Scientist: The residue that catches my eye is a target isoleucine whose backbone is free to pair with a binder, on a strand beside a helix. The target is a GK1464-like domain-containing protein from Bacillales, and the binder is a nanobody, numbered sequentially rather than by an antibody scheme.

Target: MDFLPREQIINALQEPLQSYISKYGIDDIGIFEEEGQDNQYYMGYTVKKSGKTYHIHSPYTKNDNGGLAPVKNEWTVETDEPQKDDRRGFNDLDQAFREI

Starting nanobody: QVQLVESGGGLVQAGGSLRLSCAVSGRTLKGHAMGWFRQAPGKEREFVATISSSGDSTLYADSVKGRFTISRDTAKNMVFLQMNSLKIEDTALYYCAVLRPRVLYAVNSVSFVEYWGQGTQVTVSS

Computed backbone of the complex, before any changes:
């Protein structure tokens, strides 16, 4: 289990942002970050497409030094709209982007 | 009603420093990242720096990395931008911004800004 500095993970997420805009026809994309309970942490993307906003994120665990390690290879898509269903179980990010 | 008021802009020689301040009133911004954006004449508004709601996480545009430092005082609802080693190309109107919750940074990050300040002019001369 390799814990990495948060900034290193952000840099890796940030590198392909422009290519994702053109590849998936999205309007805008940003970095998603949210602290969970019990050292859980979620990182990924916030995506604006066709007037809707989605959060696409993967779970991490945080150690005592603030380092982050992936928990599993899973991407969850959720929306800001009330009553939208969360989607789980995507094994790669390409599948998650295609679902929006 | 949320208001963002920037201060600290002005005229400075290249290589100099300025410190921008942004005071936020109207409500607490728990869960919101805050940032600085800038706009030079004839150009689109661009991202400069963001800081998370806790103040623990920062992100910078490549063009300012190592020269600018964003910070916040959560108790006073303030955010700051320390600008060192200023260059002529840093000349712009600088805006304080509150991002929507759960977003740290966006490529075209203006679409994720909930509240804008009015801007403070920074002019860097040779």
């Amino acid at each position: 289990m390799d814990f990495l500095p948060r900034e290193q993970i952000i840099n890796a997420l940030q590198e392909p942002l422009q290519s994702y805009i053109s590849k998936y026809g999205i309007d805008d994309i940003g970095i998603f970050e949210e602290e969970g309970q019990d050292n859980q942490y979620y990182m990924g993307y916030t995506v604006k497409k066709s007037g809707k906003t989605y959060h696409i994120h993967s779970p991490y665990t945080k150690n005592d030094n603030g380092g982050l390690a992936p928990v599993k290879n899973e991407w969850t898509v959720e929306t800001d709209e009330p009553q939208k269903d969360d989607r789980r179980g995507f094994n790669d990010l390409d599948q998650a982007f295609r679902e929006i | 009603q949320v208001q963002l008021v920037e201060s600290g802009g002005g005229l400075v020689q290249a290589g100099g420093s300025l410190r921008l301040s942004c005071a936020v009133s109207g409500r607490t911004l728990k869960g919101h990242a805050m940032g600085w954006f800038r706009q030079a004449p004839g150009k689109e508004r661009e991202f400069v720096a963001t800081i998370s709601s806790s103040g623990d996480s920062t992100l910078y545009a490549d063009s300012v990395k190592g020269r600018f430092t964003i910070s916040r005082d959560t108790a006073k609802n303030m955010v700051f931008l320390q600008m060192n080693s200023l260059k002529i190309e840093d000349t712009a109107l600088y805006y304080c911004a509150v991002l929507r919750p759960r977003v740290l940074y966006a490529v075209n990050s203006v679409s994720f800004v909930e509240y804008w300040g009015q801007g403070t002019q920074v002019t860097v001369s040779s």

How do they meet?

Colleague: All structures and binding effects here are predicted rather than measured. Your isoleucine is Ile31. In the nanobody's CDR3 loop, Leu104 and Tyr105 hydrogen-bond to it backbone to backbone, and Val107 does likewise with target Ile29. The binder's Arg102 reaches an acidic patch, while its CDR2 loop meets target Arg6 and Ile10 on the helix.

Scientist: The first candidate changes the binder's threonine 58 to alanine, serine 111 to arginine and phenylalanine 112 to tryptophan. How does it fare?

Colleague: Predicted binding is much stronger, and it becomes the incumbent. In CDR3, Trp112 keeps phenylalanine's contacts with target Asp28, Thr46 and Lys48, trades Ile29 for Thr53, and hydrogen-bonds to Asp28, which phenylalanine's ring cannot do. Arg111 gives up serine's bond to Asp28, and CDR2 position 58 hardly participates either way. Tryptophan is a plausible contributor, but the mutations share the credit.

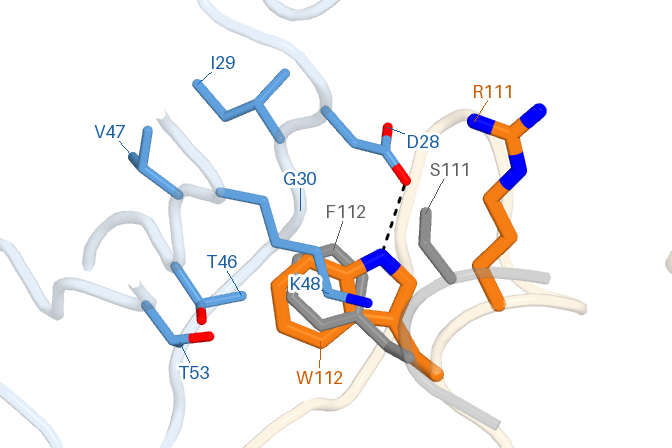
Phenylalanine 112 to tryptophan and serine 111 to arginine near target Asp28, Thr46, Lys48 and Thr53, with old side chains gray, new ones orange and target residues blue. Here and below, any dashes link polar atoms that lie close in one sampled model; the discussion ignores those that don't recur across predictions.

Scientist: What about taking that new arginine 111 to leucine?

Colleague: This is predicted to strengthen binding, so Leu111 joins the incumbent. Arginine only grazes target Lys48, whereas leucine's backbone hydrogen-bonds to it. Removing a positive charge near a lysine may also help.

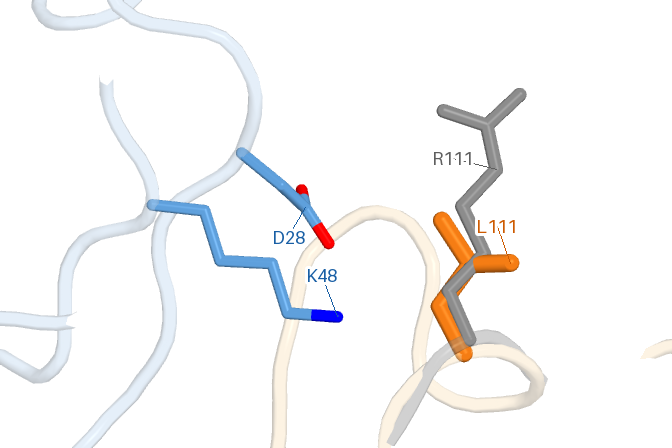
Arginine 111 to leucine, with target Asp28 and Lys48.

Scientist: And leucine 104 to isoleucine?

Colleague: The calculation strongly disfavors it. Both residues touch target Ile10 and Ile31 and keep the backbone pairing, but isoleucine loses Glu33, and several contacts elsewhere disappear. Branching nearer the backbone may fit this spot poorly, even with the same atoms.

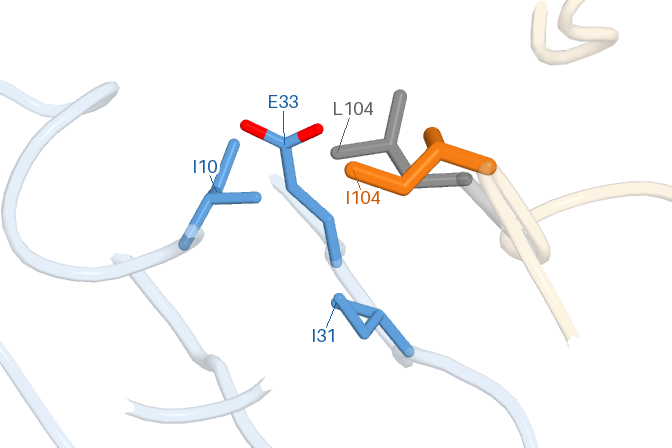
Leucine 104 to isoleucine, with target Ile10, Ile31 and Glu33.

Scientist: Next door, what does tyrosine 105 to arginine do?

Colleague: It is expected to be a much weaker binder. Tyrosine lies against target Gln14, Leu17 and Ile31, bridging helix and strand. The arginine candidate cannot be placed reliably, so I can only infer that a flexible, charged side chain suits this largely nonpolar surface badly.

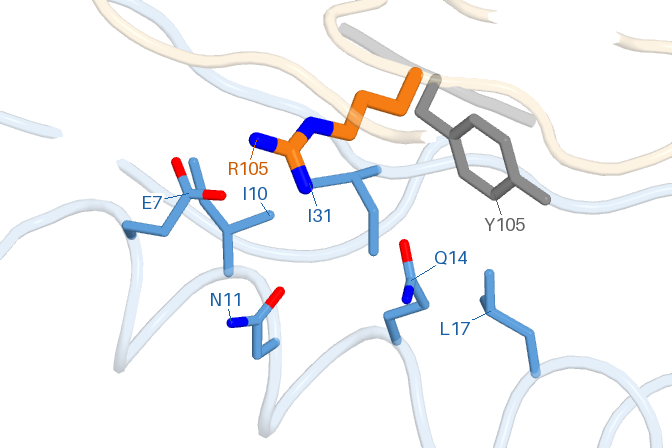
Tyrosine 105 to arginine, with target residues including Gln14, Leu17 and Ile31.

Scientist: Suppose we combine serine 57 to tryptophan, arginine 100 to tryptophan and valine 107 to threonine.

Colleague: Predicted binding is far weaker. In CDR2, Trp57 gains contact with target Glu7 and Ile10. In CDR3, Trp100 removes a positive charge near Lys48 but finds no lasting partner. Thr107 adds hydrogen bonds to Asp28 and the Ile29 backbone, yet loses Gln18 and puts a polar group where valine meets Leu17 and Ile21. That may be costly, though no mutation is isolated.

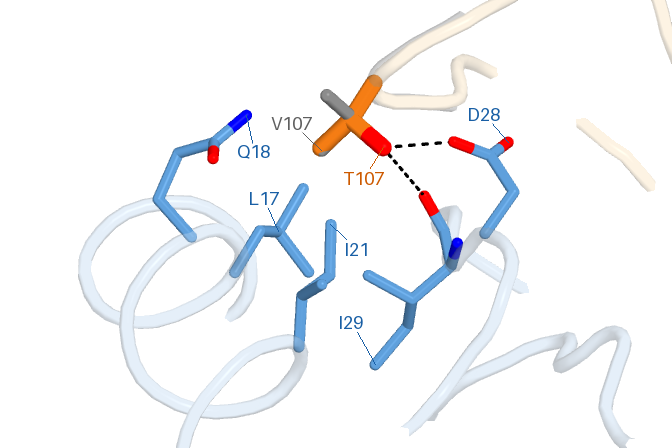
Valine 107 to threonine, with target Leu17, Gln18, Ile21, Asp28 and Ile29.

Scientist: How about leucine 111 to tyrosine?

Colleague: That is predicted to weaken binding sharply. Tyrosine merely brushes target Lys48, without leucine's backbone hydrogen bond. Elsewhere, the binder's Tyr105 stops resting against Ile31 and CDR2's contacts shift, suggesting a wider disturbance.

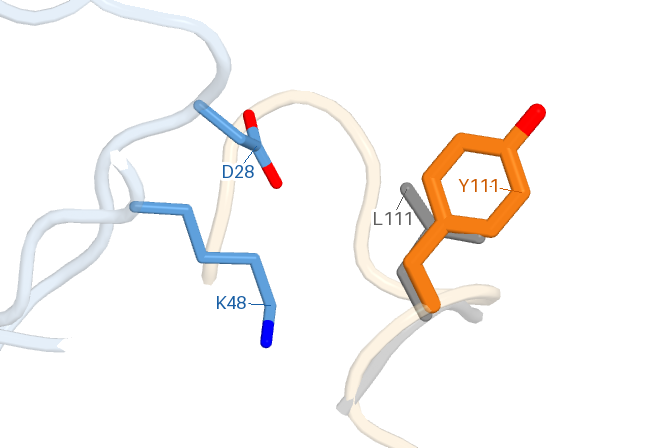
Leucine 111 to tyrosine, with target Asp28 and Lys48.

Scientist: And leucine 111 to tryptophan?

Colleague: Predicted binding is essentially unchanged, and leucine stays. Tryptophan also loses the bond to target Lys48, but settles against Asp28, while the binder's Ser57 gains a hydrogen bond to Glu33. Those gains may compensate. Neither bulk nor that lost bond alone explains the tyrosine result, then.

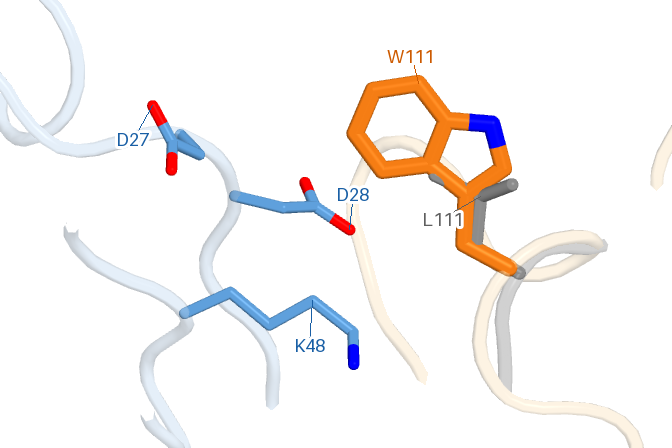
Leucine 111 to tryptophan, with target Asp27, Asp28 and Lys48.

Scientist: What happens with tyrosine 105 to leucine, alanine 106 to proline and tryptophan 112 to histidine?

Colleague: The combination is heavily disfavored by the calculation, and its position on the target is uncertain. It replaces two large rings that make contacts in the incumbent. Proline also removes a backbone hydrogen-bond donor and restricts the stretch of CDR3 that pairs with the target strand. Any of these could matter.

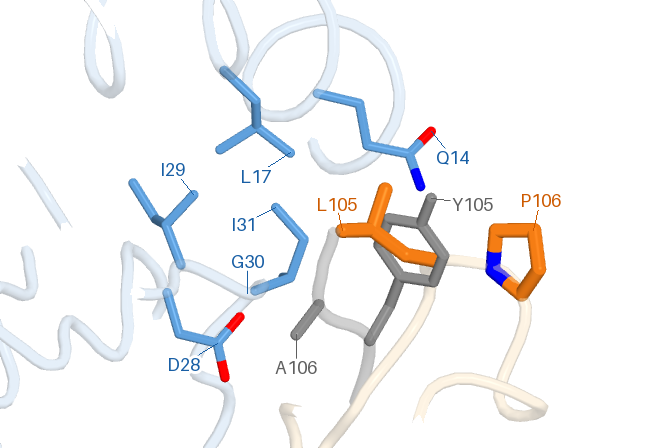
Tyrosine 105 to leucine and alanine 106 to proline, with target Gln14, Leu17 and Asp28 through Ile31.

Scientist: Consider serine 53 to aspartate, arginine 102 to glycine and alanine 106 to leucine.

Colleague: Predicted binding falls steeply, with no dependable arrangement to inspect. Glycine discards the side chain that lies along target Phe32 and Glu34 and forms a salt bridge with Glu78. Asp53 in CDR2 could bring negative charge near Glu33, and Leu106 might crowd the strand, but these are inferences.

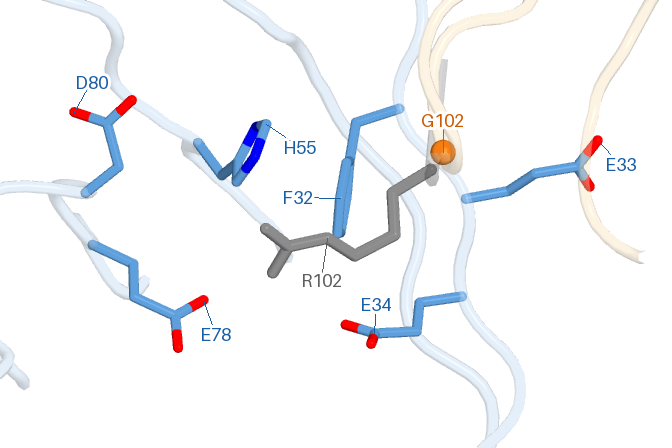
Arginine 102 to glycine, with target Phe32, Glu34, Glu78 and their neighbors.

Scientist: What about tyrosine 105 to threonine alone?

Colleague: We should expect a far weaker binder. Threonine retains the backbone bond and contact with target Ile31, but no longer reaches Gln14 or Leu17. Strand pairing is apparently not enough, and tyrosine's reach to the helix seems to matter.

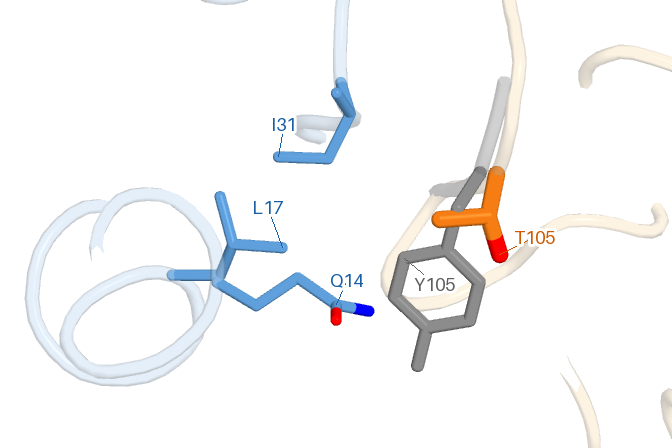
Tyrosine 105 to threonine, with target Gln14, Leu17 and Ile31.

Scientist: Over in CDR2, how does serine 52 to arginine do?

Colleague: It is predicted to weaken binding greatly. Serine scarcely meets target Glu33, whereas arginine forms a salt bridge with it and a hydrogen bond with Tyr41. However, it also presses against the positively charged Arg6, and the binder's Asp56 and Leu59 lose contacts with the helix. Repulsion and displacement probably outweigh the new bonds.

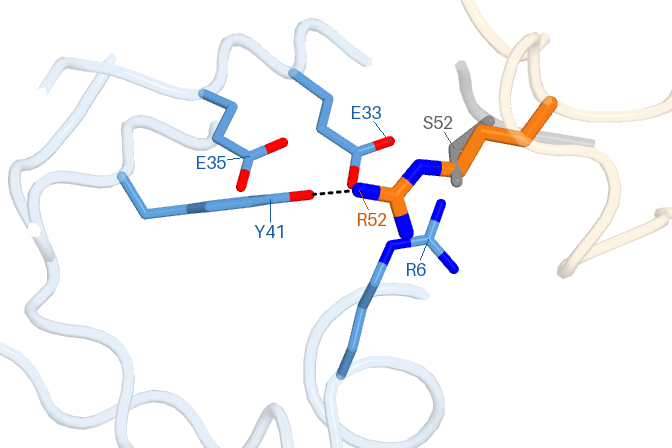
Serine 52 to arginine, with target Arg6, Glu33, Glu35 and Tyr41.

Scientist: Now take arginine 100 to methionine, arginine 102 to asparagine and tyrosine 105 to phenylalanine.

Colleague: The calculation disfavors them by a wide margin. Phe105 preserves tyrosine's contacts, and Met100 removes the like charge near target Lys48. Asn102 still lies along Phe32 and Glu34 and adds a hydrogen bond to the Glu33 backbone, but loses the Glu78 salt bridge. I suspect that loss, although CDR2 contacts also vanish and the mutations cannot be separated.

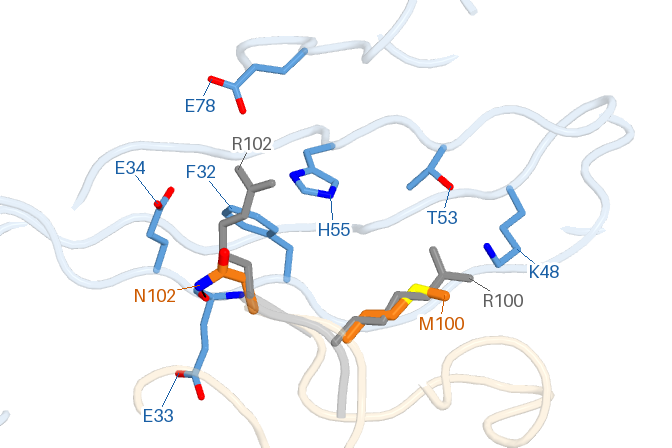
Arginine 102 to asparagine and arginine 100 to methionine, with target residues including Glu33, Lys48 and Glu78.

Scientist: What if the only mutation is arginine 102 to aspartate?

Colleague: Predicted binding is much weaker. Aspartate keeps the backbone bond to target Glu33 and the contacts with Phe32 and Glu34, but the Glu78 salt bridge is gone and a negative charge now sits near Glu34. With the rest preserved, charge is the likeliest explanation.

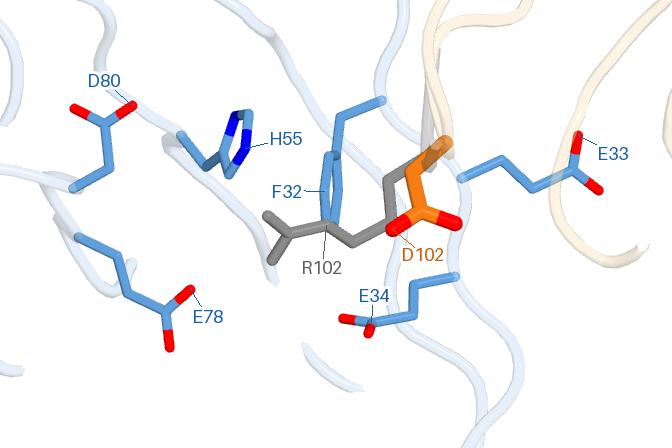
Arginine 102 to aspartate, with target residues including Phe32, Glu34, Glu78 and Asp80.

Scientist: How about serine 52 to aspartate, tyrosine 105 to tryptophan and tryptophan 112 to arginine?

Colleague: This candidate is expected to be a much weaker binder, and its placement is unresolved. Judging from the incumbent, Asp52 would approach target Glu33 and Arg112 would approach Lys48, both like-charge pairings. Trp105 might be too bulky, but that is not tested separately.

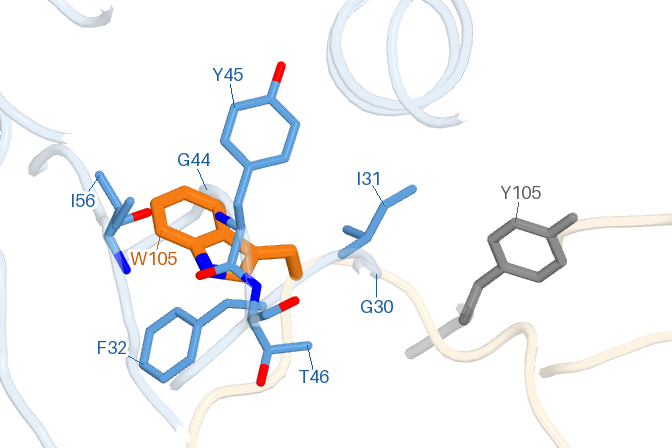
Tyrosine 105 to tryptophan, laid onto the incumbent's pose, with target residues including Gly30, Ile31, Phe32 and Thr46.

Scientist: And leucine 59 to phenylalanine, leucine 104 to glutamine and alanine 106 to glutamate?

Colleague: Together they are predicted to weaken binding severely, and no trustworthy complex emerges. Gln104 would bring a polar group against target Ile10 and Ile31, Glu106 could repel Asp28, and Phe59 adds bulk where CDR2 meets the helix. The cause remains open.

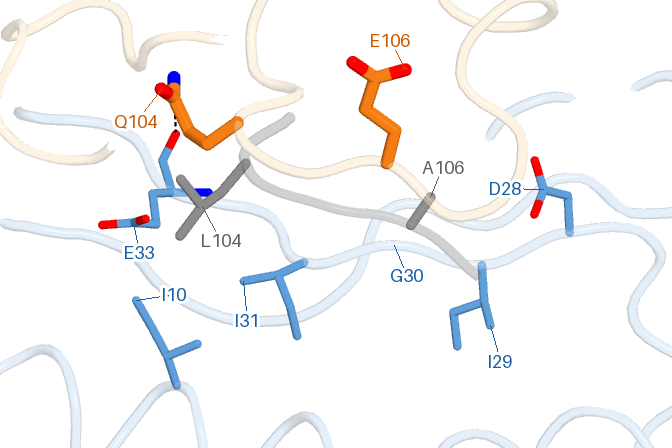
Leucine 104 to glutamine and alanine 106 to glutamate, with target residues including Ile10, Asp28 and Ile31.

Scientist: What of serine 57 to isoleucine, leucine 104 to tyrosine and tyrosine 105 to histidine?

Colleague: Predicted binding is far weaker, without a reliable docking. Ser57 makes little contact in the incumbent, but the other mutations alter both residues covering target Ile31. Tyr104 may be too large, and His105 too small and polar, for the surface between helix and strand.

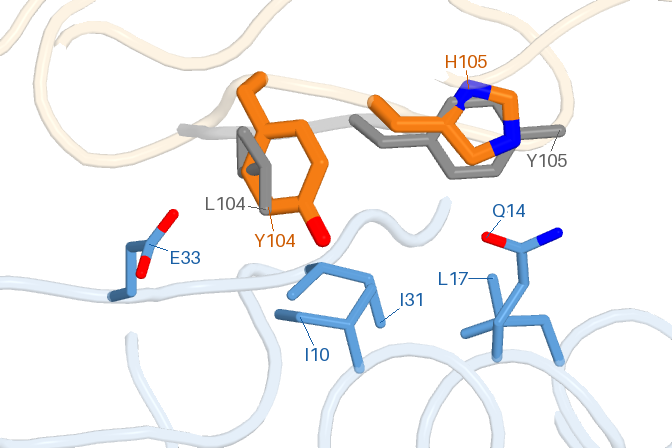
Leucine 104 to tyrosine and tyrosine 105 to histidine, with target Ile10, Gln14, Leu17, Ile31 and Glu33.

Scientist: Take aspartate 56 to glutamate, leucine 59 to valine and serine 109 to alanine.

Colleague: The calculation favors this candidate, which becomes the incumbent. In CDR2, the longer Glu56 keeps aspartate's salt bridge with target Arg6 and adds one with Lys62, despite nearing Glu35. The binder's Ser57 gains hydrogen bonds to Arg6 and Glu33. Val59 only skims Ile10 and Gln14, where leucine made firm contact, and CDR3 position 109 has no steady partner before or after. The added polar bonds may explain the gain, but it belongs to the whole set.

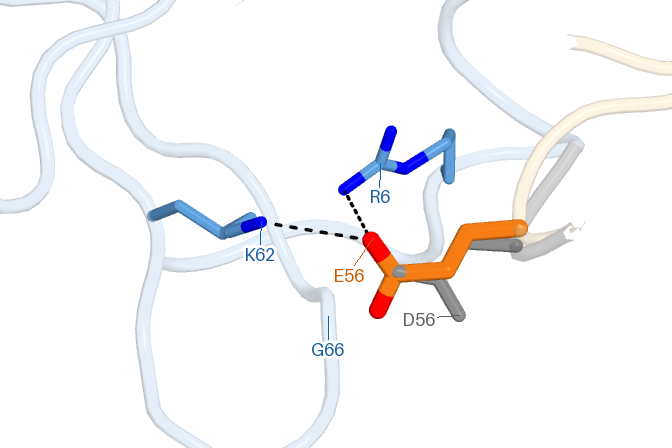
Aspartate 56 to glutamate, with target Arg6, Lys62 and Gly66.

Scientist: From there, what about serine 57 to asparagine, valine 103 to asparagine and tyrosine 105 to glycine?

Colleague: Predicted binding drops sharply, and the new contacts are too uncertain to read. Gly105 removes the ring that reaches the target helix, Asn103 replaces a nonpolar contact with Thr46, and Asn57 may disturb serine's bonds to Arg6 and Glu33. Losing the ring could suffice, given the threonine result at 105.

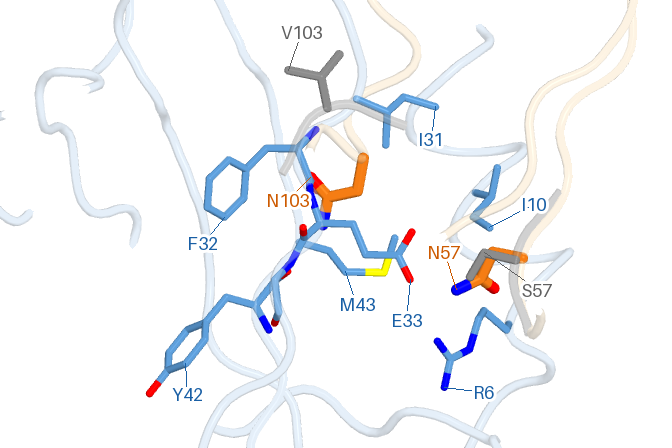
Serine 57 to asparagine and valine 103 to asparagine, laid onto the incumbent's pose, with target residues including Arg6, Ile31 and Glu33.

Scientist: And serine 54 to glutamine, arginine 102 to lysine and tryptophan 112 to methionine?

Colleague: That is expected to be a far weaker binder. Lys102 keeps the charge but pairs with target Glu34 rather than Asp80, arginine's partner in this incumbent. Met112 loses the Asp28 hydrogen bond and the Thr53 contact. In CDR2, Gln54 finds no stable partner, while Glu56 loses Lys62 and Ser57 loses its hydrogen bonds. The blame cannot be assigned to any one mutation.

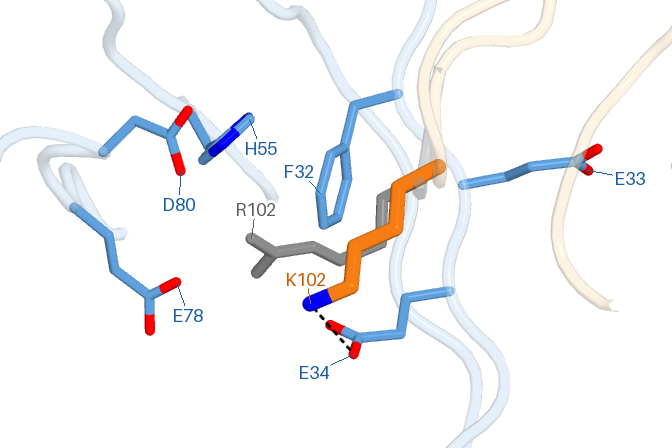
Arginine 102 to lysine, with target residues including Phe32, Glu34, Glu78 and Asp80.

Scientist: Which design comes out best overall?

Colleague: The incumbent carrying Glu56, Ala58, Val59, Ala109, Leu111 and Trp112. Its modelled interface is confident, and its predicted binding is much stronger than the starting nanobody's.

Final nanobody: QVQLVESGGGLVQAGGSLRLSCAVSGRTLKGHAMGWFRQAPGKEREFVATISSSGESAVYADSVKGRFTISRDTAKNMVFLQMNSLKIEDTALYYCAVLRPRVLYAVNAVLWVEYWGQGTQVTVSS

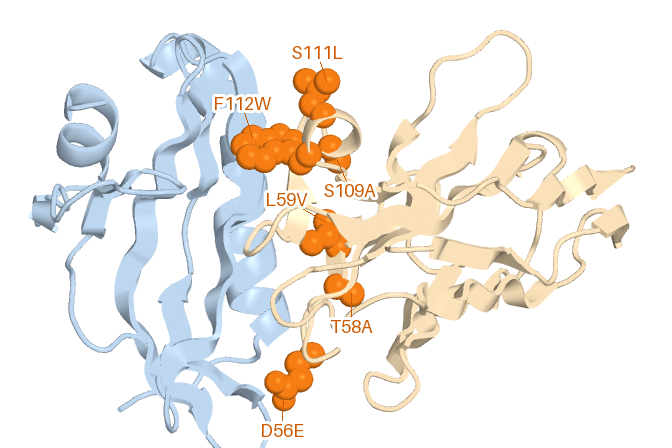
The whole final complex, with the target pale blue, the binder pale orange and side chains that differ from the start as orange spheres.

Scientist: So what does this target want from a binder?

Colleague: The predictions favor a CDR3 that pairs its backbone with target Ile29, Ile31 and Glu33 while covering the nonpolar surface beside the helix. Leucine at binder position 104 and tyrosine at 105 are preferred to every single substitution tried there, with valine retained at 103 and 107. Position 102 is best served by arginine, facing the acidic patch of Glu34, Glu78 and Asp80.

On the flanks, the favored design has tryptophan at 112, combining broad contact with a hydrogen bond to target Asp28, and leucine at 111, where tryptophan does about as well. Glu56 and Ser57 engage target Arg6. Support for 56, 57, 103, 107 and 112 comes only from combined mutations.

The predictions argue against isoleucine at 104, a small or charged residue at 105, negative charge at 102, tyrosine at 111 and arginine at 52. They also suggest that a new salt bridge or hydrogen bond is a poor trade when it brings like charges together or unsettles existing contacts.